The binder covers a patch of a Corynebacterium oxidoreductase made up of several helices and the proline-containing loops beside them. Charged side chains border this surface, and nonpolar ones lie across its middle. The binder is a 68-residue minibinder that presents two helices to it. Every structure and outcome here is an in silico prediction, not a measurement.

Target sequence: MFDRLRSLGAVDALARQATEDIAAVHRRPVNLRRSEVTASESALRGARSSALIDAAPQPPISAYGVLAPGYVESITRTWLRAPLQVLARLDVLSGGDGVPQTEVERLHGLRDMIVAGEDDALLPQVVHAEIAAREVFGERSGTVARVAGRIAAIASGFDPRGLAVPEPYLYRHRAEYHAALAEYARSWEGVSSLLELLLWAWIDGAREAESIAAAA

Starting binder: MSDNDESAEAFMRFLIRLYREFVEDNPGNEEKEEAFLEQLYEIIRDAFDDDEEKADEFYDKLLERISR

Modelled complex:
């Protein structure tokens, strides 16, 4: 599956660029010893932009709180063992009942994909896309998708210390983001459009993380 | 929640950062501050798997750290 996704449009090129840019952020001296400063600011900026994307009255700090240094390590362990439990937990932290609104077969397919972990750069994007575009948790799906995508990125090693900040890009491009979400399930062009947009968000998110590290 | 002291301190610093940025954005608003502290407690409860005793102890330490 991931080989096919990398053959779409610019997906492979963008995945490689995002991987390189995020790795460079991790090599910054401040992030080699004490990355928690950058990681903390990343989560906070992410929460603020997530609210702006959704036109929500306040940042979803309860859901984004799982990304906190010191807490995220246990969330990542649970994610690798029982990812559907983490998704339910994120929905509860977002104000829901933790009950997904999609078919069991689809949930099991997503779980198996997460556990297999075959593509460190694309798995976070597919996790995000499947939750948000298919509205797995109704109106809370955007928040759950954005946080779950970050957890997947930490777990896969794509962004192992949680430094990149993809949400500001998604907010600045929110019309494209919403349009791509609507087209995701309709065609391979729709899949390509959303994956490319998400990868651009991580590329820009690496630049945001560089700015945080420089100010530290 | 990880049960080592290093993880707990990192988490504490994160919550302190959230609180301080909130106060900078909402100066002098005791009602909003109280509501925000309730959200921080919710995050703490989740991090300790709803262990009320551990969560309350950690929350009290947070209140000490942010007091003037």
């Amino acid at each position: 599956m991931f080989d096919r996704l990398r053959s779409l449009g610019a997906v492979d090129a963008l995945a490689r660029q995002a991987t390189e840019d995020i790795a460079a952020v991790h090599r910054r001296p401040v992030n080699l010893r004490r990355s928690e400063v950058t990681a903390s600011e990343s989560a906070l900026r992410g929460a603020r932009s997530s609210a702006l994307i959704d036109a929500a009255p306040q940042p979803p700090i309860s859901a984004y709180g799982v990304l906190a240094p010191g807490y995220v390590e246990s969330i990542t362990r649970t994610w690798l063992r029982a990812p559907l439990q983490v998704l339910a937990r994120l929905d509860v932290l977002s104000g829901g009942d933790g009950v997904p609104q999609t078919e069991v077969e689809r949930l099991h397919g997503l779980r198996d994909m997460i556990v297999a972990g075959e593509d460190d750069a694309l798995l976070p994007q597919v996790v995000h896309a499947e939750i948000a575009a298919r509205e797995v948790f109704g109106e809370r799906s955007g928040t759950v998708a954005r946080v779950a995508g970050r957890i997947a990125a930490i777990a896969s090693g794509f962004d192992p210390r949680g430094l990149a900040v993809p949400e500001p890009y998604l907010y600045r491009h929110r019309a494209e983001y919403h349009a791509a979400l609507a087209e995701y399930a309709r065609s391979w062009e729709g899949v390509s459009s959303l994956l490319e947009l998400l990868l651009w968000a991580w590329i820009d998110g690496a630049r945001e993380a560089e700015s945080i590290a420089a100010a530290a | 929640m990880s049960d080592n002291d290093e993880s707990a301190e990192a988490f504490m610093r994160f919550l302190i950062r959230l609180y301080r940025e909130f106060v900078e954005d909402n100066p002098g608003n005791e009602e909003k501050e109280e509501a925000f502290l309730e959200q921080l407690y919710e995050i703490i409860r989740d991090a300790f798997d709803d262990d009320e005793e551990k969560a309350d102890e950690f929350y009290d330490k947070l209140l000490e750290r942010i007091s003037r």

Mutations always refer to the binder. Each variant is built on the running best, initially the starting binder, and is compared with it.

What does D25E do to a first-helix aspartate that forms a salt bridge with target R48?

Result: Computed binding stays about level, so D25 remains. Glutamate makes the same bridge, suggesting that either length of acid can reach the arginine.

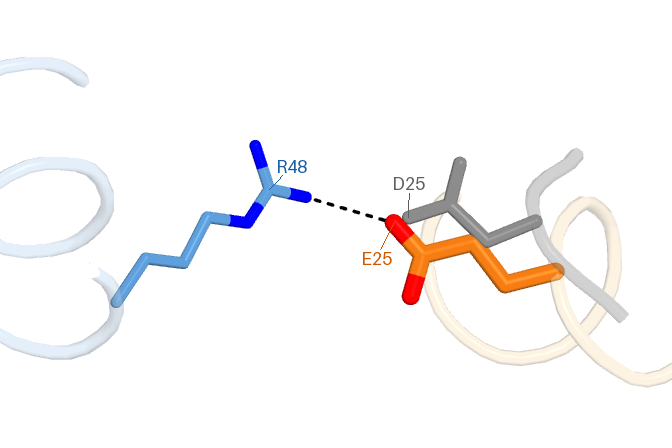
D25E beside target R48, with the old side chain gray, the new one orange and target residues blue. Dashes in these pictures mark polar contacts in a single prediction; the discussion ignores those that don't recur across predictions.

How does A47F fare in the second helix, where alanine rests against target Y71?

Result: Predicted affinity hardly moves, and A47 stays. Phenylalanine meets the same tyrosine, so its extra bulk apparently finds no new partner.

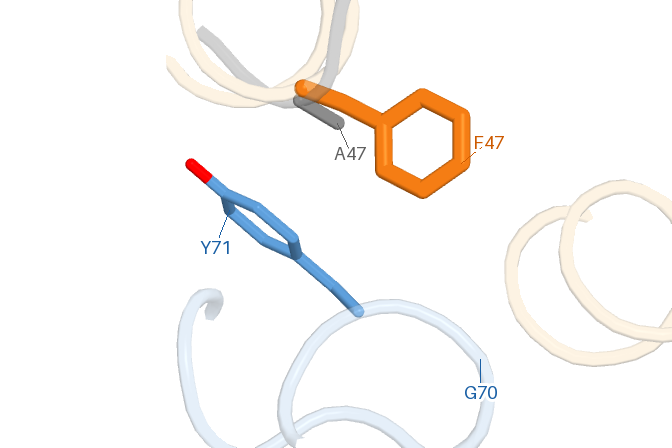
A47F with target G70 and Y71.

What happens with S7A and F36I, given that the first-helix serine touches target G70 and the second-helix phenylalanine touches target I61?

Result: Computed binding goes up, and this variant becomes the running best. Both new residues keep those partners, while binder F22 gains contact with target R48, P59 and I61. The smaller isoleucine may make room for that ring, though neither mutation is tested alone.

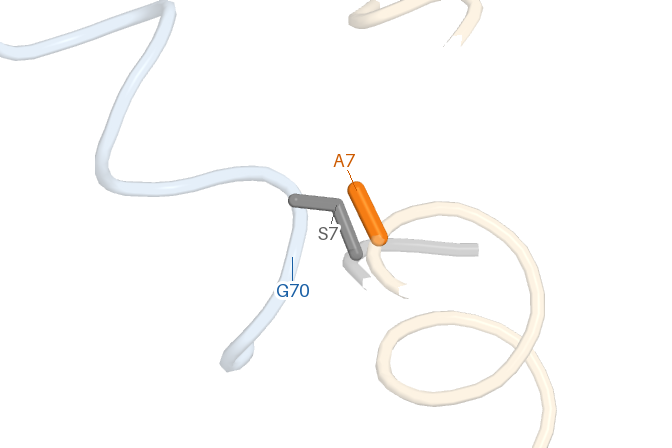
S7A with target G70.

What follows from A10G and E21K in the first helix? The alanine lies against target P69, and the glutamate contacts target L44 and pairs with target R48.

Result: The pair is expected to reduce affinity sharply and is dropped. Glycine only grazes P69, and lysine keeps L44 but loses the salt bridge, as do binder R13 and R17 with their partners. Glycine may loosen the helix, and lysine may repel R48.

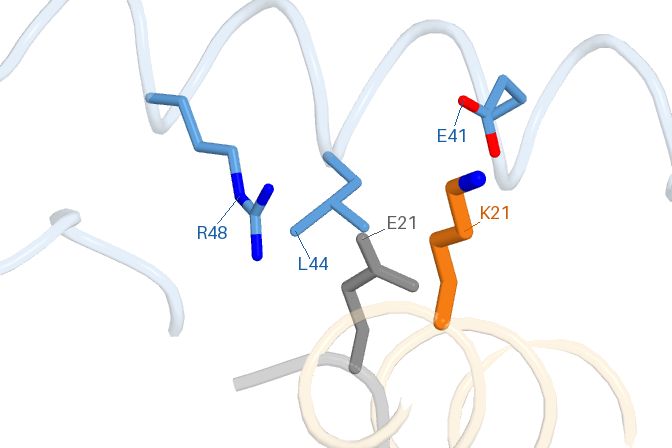
E21K with target E41, L44 and R48.

How do R13V and F22V affect the first helix, where the arginine pairs with target E36 and the phenylalanine nestles among target L44, R48, P59 and I61?

Result: Computed binding goes down steeply, so both are discarded. Neither valine keeps a stable contact with the target, probably because both are too short.

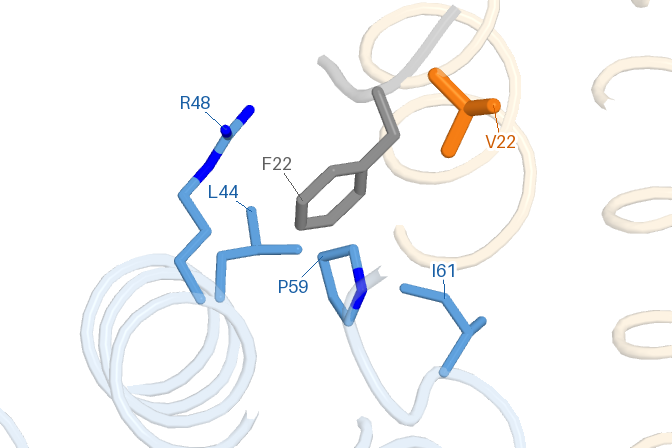
F22V with target L44, R48, P59 and I61.

What about F11L with F22Y? Binder F22 fills the site just described, while F11, in the same helix, lies against target A68 and Y71 and makes a backbone hydrogen bond with target P69.

Result: A large loss of affinity is predicted, and both phenylalanines stay. Leucine keeps only the backbone bond. Tyrosine hydrogen-bonds to target Q58 but retains only I61 of the earlier partners. Lost nonpolar packing at either position could be responsible.

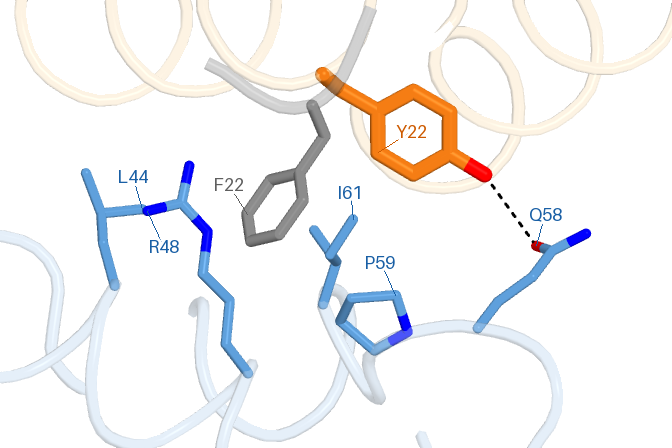
F22Y with target L44, R48, Q58, P59 and I61.

Where does F11L lead when paired with F14M? Binder F11 meets target A68, P69 and Y71, and F14, one turn along, covers target S40, A43, A68 and P69.

Result: Computed binding goes down drastically, and the variant is set aside. It has no reliable modelled placement, so its contacts are unknown. Removing two neighbouring rings plausibly takes away a shared anchor.

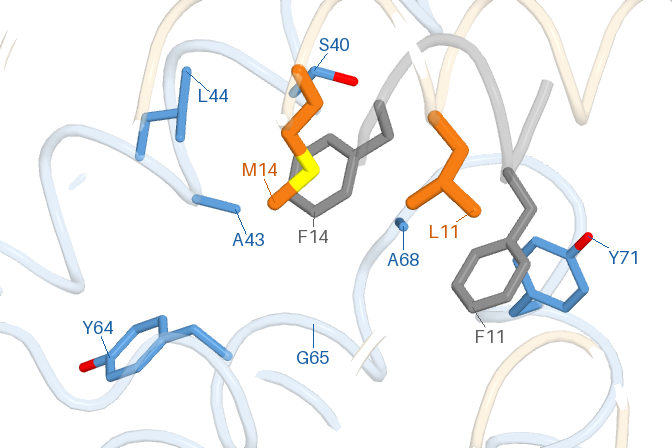
F14M and F11L with target S40, A43, L44, Y64, G65, A68 and Y71.

What comes of F11Y with R17M? The phenylalanine sits by target A68, P69 and Y71, and the first-helix arginine pairs with target E41 while touching target L44.

Result: This combination is expected to reduce affinity greatly and is not kept. Tyrosine retains the packing but loses the backbone bond to P69. Methionine touches target S40 and L44 but cannot form a salt bridge. Either mutation could contribute.

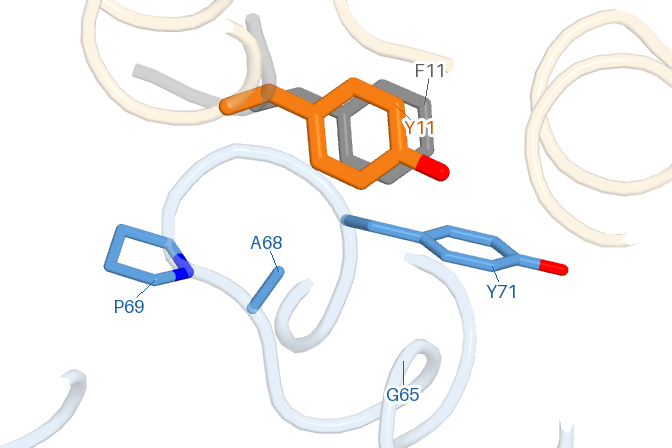
F11Y with target G65, A68, P69 and Y71.

What does E21S do, replacing the glutamate that touches target L44 and pairs with target R48?

Result: It is expected to enhance affinity and joins the running best. Serine still touches L44 and now hydrogen-bonds to R48. With binder D25 already offering that arginine a charge, a small neutral partner may fit better than a second acid.

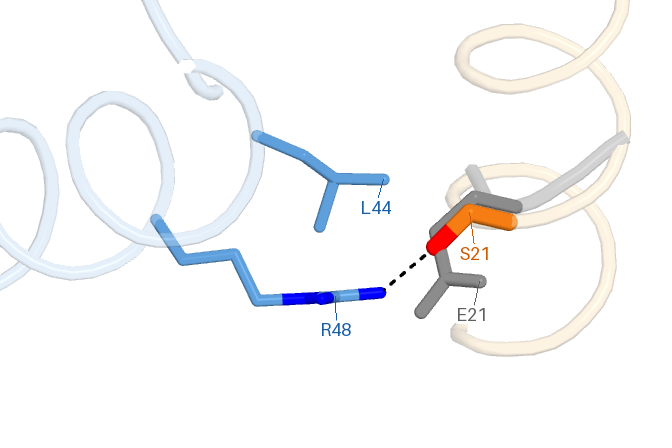
E21S with target L44 and R48.

How does R13V behave alone, at the arginine that pairs with target E36?

Result: Computed binding goes down, so R13 is retained. Valine finds no lasting partner. Losing a positive charge near acidic target residues may matter, as may valine's poor fit to helices.

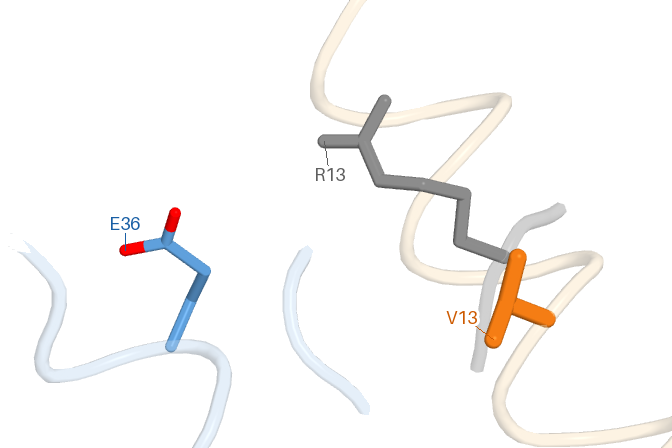
R13V with target E36.

What is the effect of F14I on the ring that covers target S40, A43, A68 and P69?

Result: Predicted affinity plunges, and F14 stays. The binder cannot be placed with confidence. A compact, branched side chain probably cannot span this surface as a flat ring does.

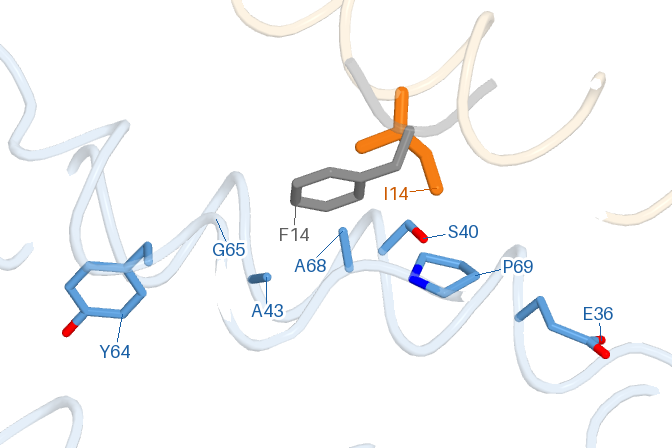
F14I with target E36, S40, A43, Y64, G65, A68 and P69.

What does F11Y do by itself, adding a hydroxyl to the ring beside target A68, P69 and Y71?

Result: Computed binding goes down substantially, and the mutation is dropped. Tyrosine keeps the packing and the backbone bond, although binder M1, A7 and Q39 each lose a contact. These shifts do not readily explain so large a fall; the hydroxyl may be awkward to bury.

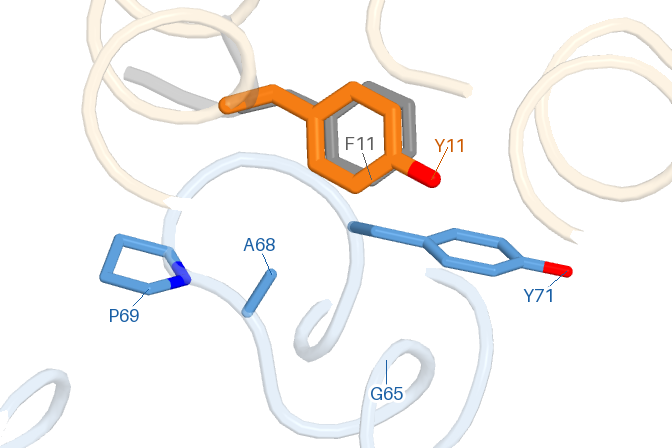
F11Y with target G65, A68, P69 and Y71.

How does E42Q play out at a second-helix glutamate that hydrogen-bonds to target S62?

Result: Expected affinity is essentially unchanged, and E42 remains. Glutamine makes the same bond, so the charge seems dispensable.

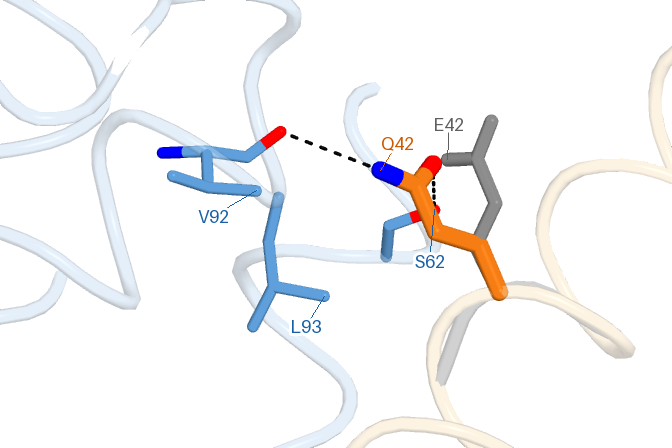
E42Q with target S62, V92 and L93.

What happens with L18A, which shortens a first-helix side chain resting on target L44?

Result: Computed binding goes up, making this the running best. Alanine scarcely reaches L44, but binder F14 now contacts both that leucine and target G65. Trimming a neighbour may let the ring settle more fully.

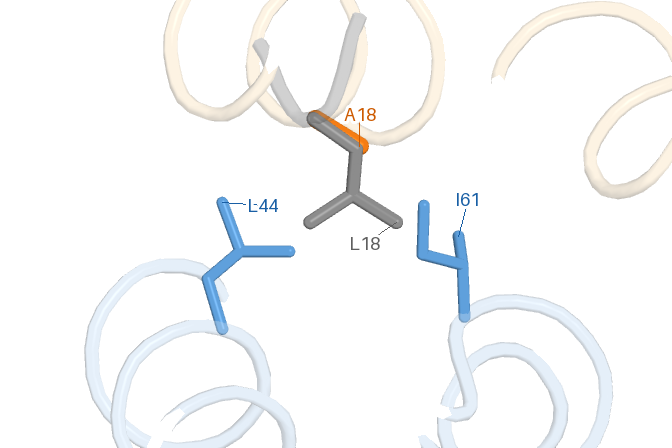
L18A with target L44 and I61.

What do A18D and D25E do together, where the alanine brushes target L44 and the aspartate pairs with target R48?

Result: They are expected to reduce affinity severely and are discarded. No dependable bound arrangement emerges. D25E alone made little difference earlier, so the likelier cause is the new charge beside nonpolar L44.

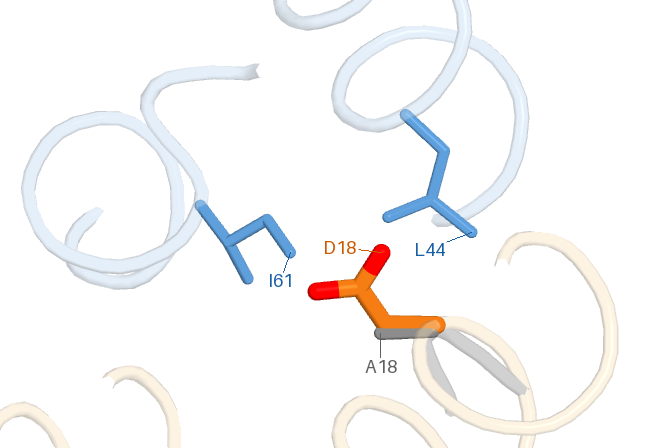
A18D with target L44 and I61, the variant laid onto the earlier design's pose.

How do R13K and R17K compare with the arginines, which pair with target E36 and E41 respectively, the second also touching target L44?

Result: Computed binding holds roughly steady, and the arginines stay. Binder K17 keeps both partners, whereas K13 makes no persistent contact. Alongside the valine result, this suggests that position 13 needs positive charge or a helix-friendly residue more than a fixed salt bridge.

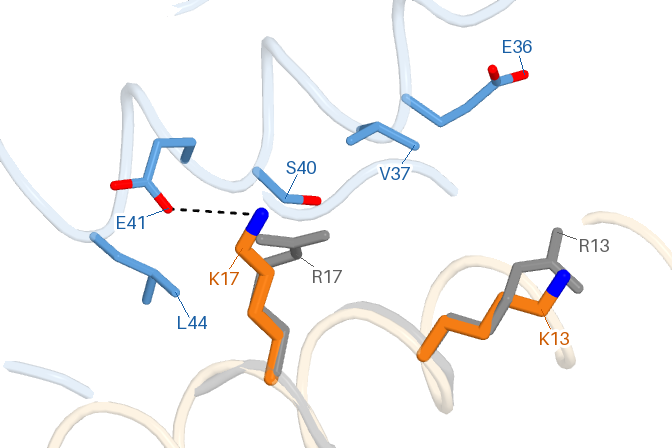
R17K and R13K with target E36, V37, S40, E41 and L44.

What follows from F14Y and D46L? The ring covers target S40, L44, G65, A68 and P69. The second-helix aspartate hydrogen-bonds to target Y71, pairs with target R89 and touches target L93.

Result: Little change in affinity is predicted, and neither is carried forward. Tyrosine covers much the same surface, exchanging G65 for target A43. Leucine gives up the polar bonds and lies against R89 and L93. Both may be tolerated, or their effects may cancel.

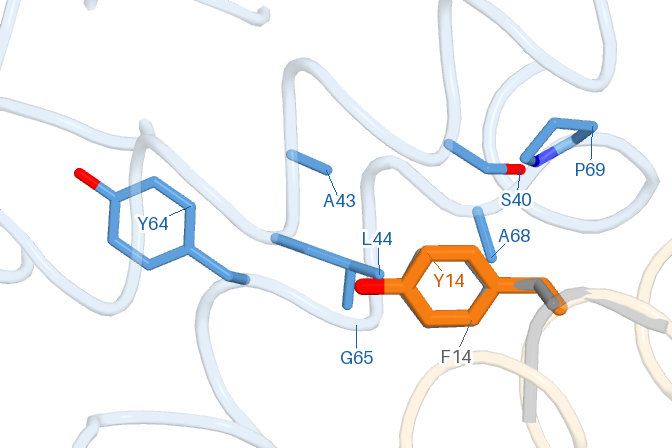
F14Y with target S40, A43, L44, Y64, G65, A68 and P69.

What do Q39H and I43M do in the second helix? The glutamine hydrogen-bonds to the backbone of target P59, I61 and S62, and the isoleucine sits among target G65, V66, Y71 and L93.

Result: Computed binding goes down heavily, so neither is kept. The modelled placement is too uncertain to show contacts. Histidine may fail to reproduce the hydrogen bonds, or methionine may fit poorly.

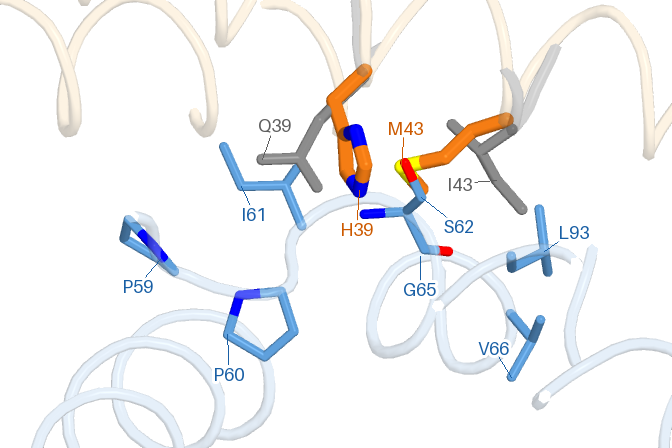
I43M and Q39H with target P59, P60, I61, S62, G65, V66 and L93, the variant laid onto the earlier design's pose.

The best design overall carries S7A, L18A, E21S and F36I. It is predicted to bind far better than the starting binder, with a confidently modelled interface.

Final binder: MSDNDEAAEAFMRFLIRAYRSFVEDNPGNEEKEEAILEQLYEIIRDAFDDDEEKADEFYDKLLERISR

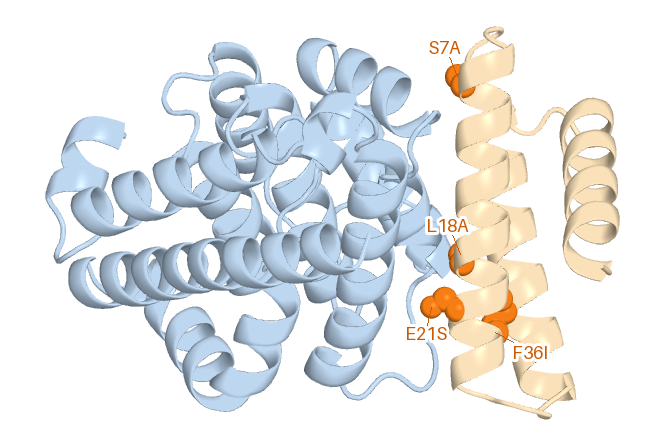
The final complex, with the target pale blue, the binder pale orange and side chains that differ from the start as orange spheres.

For this target, the predictions favor three aromatic residues on the binder's first helix: F11 against target A68 and Y71, F14 across the surface from target S40 to P69, and F22 among target L44, R48, P59 and I61. Small side chains suit the positions between them, with alanine at 18 and serine at 21. Around this core, they favor positive residues at binder 13 and 17, near target E36 and E41, and an acid at 25 facing target R48.

On the second helix, the favored design keeps Q39 for hydrogen bonds to the target backbone and I43 for nonpolar packing, though these were only changed together. Likewise, binder A7 and I36 are supported only as a pair. Positions 42, 46 and 47 appear more forgiving.

The predictions argue against tyrosine at binder 11, valine at 13 and isoleucine at 14. Less certainly, since the mutations came in pairs, they discourage losing the ring at 11, replacing F22, and placing glycine at 10, an acid at 18 or lysine at 21.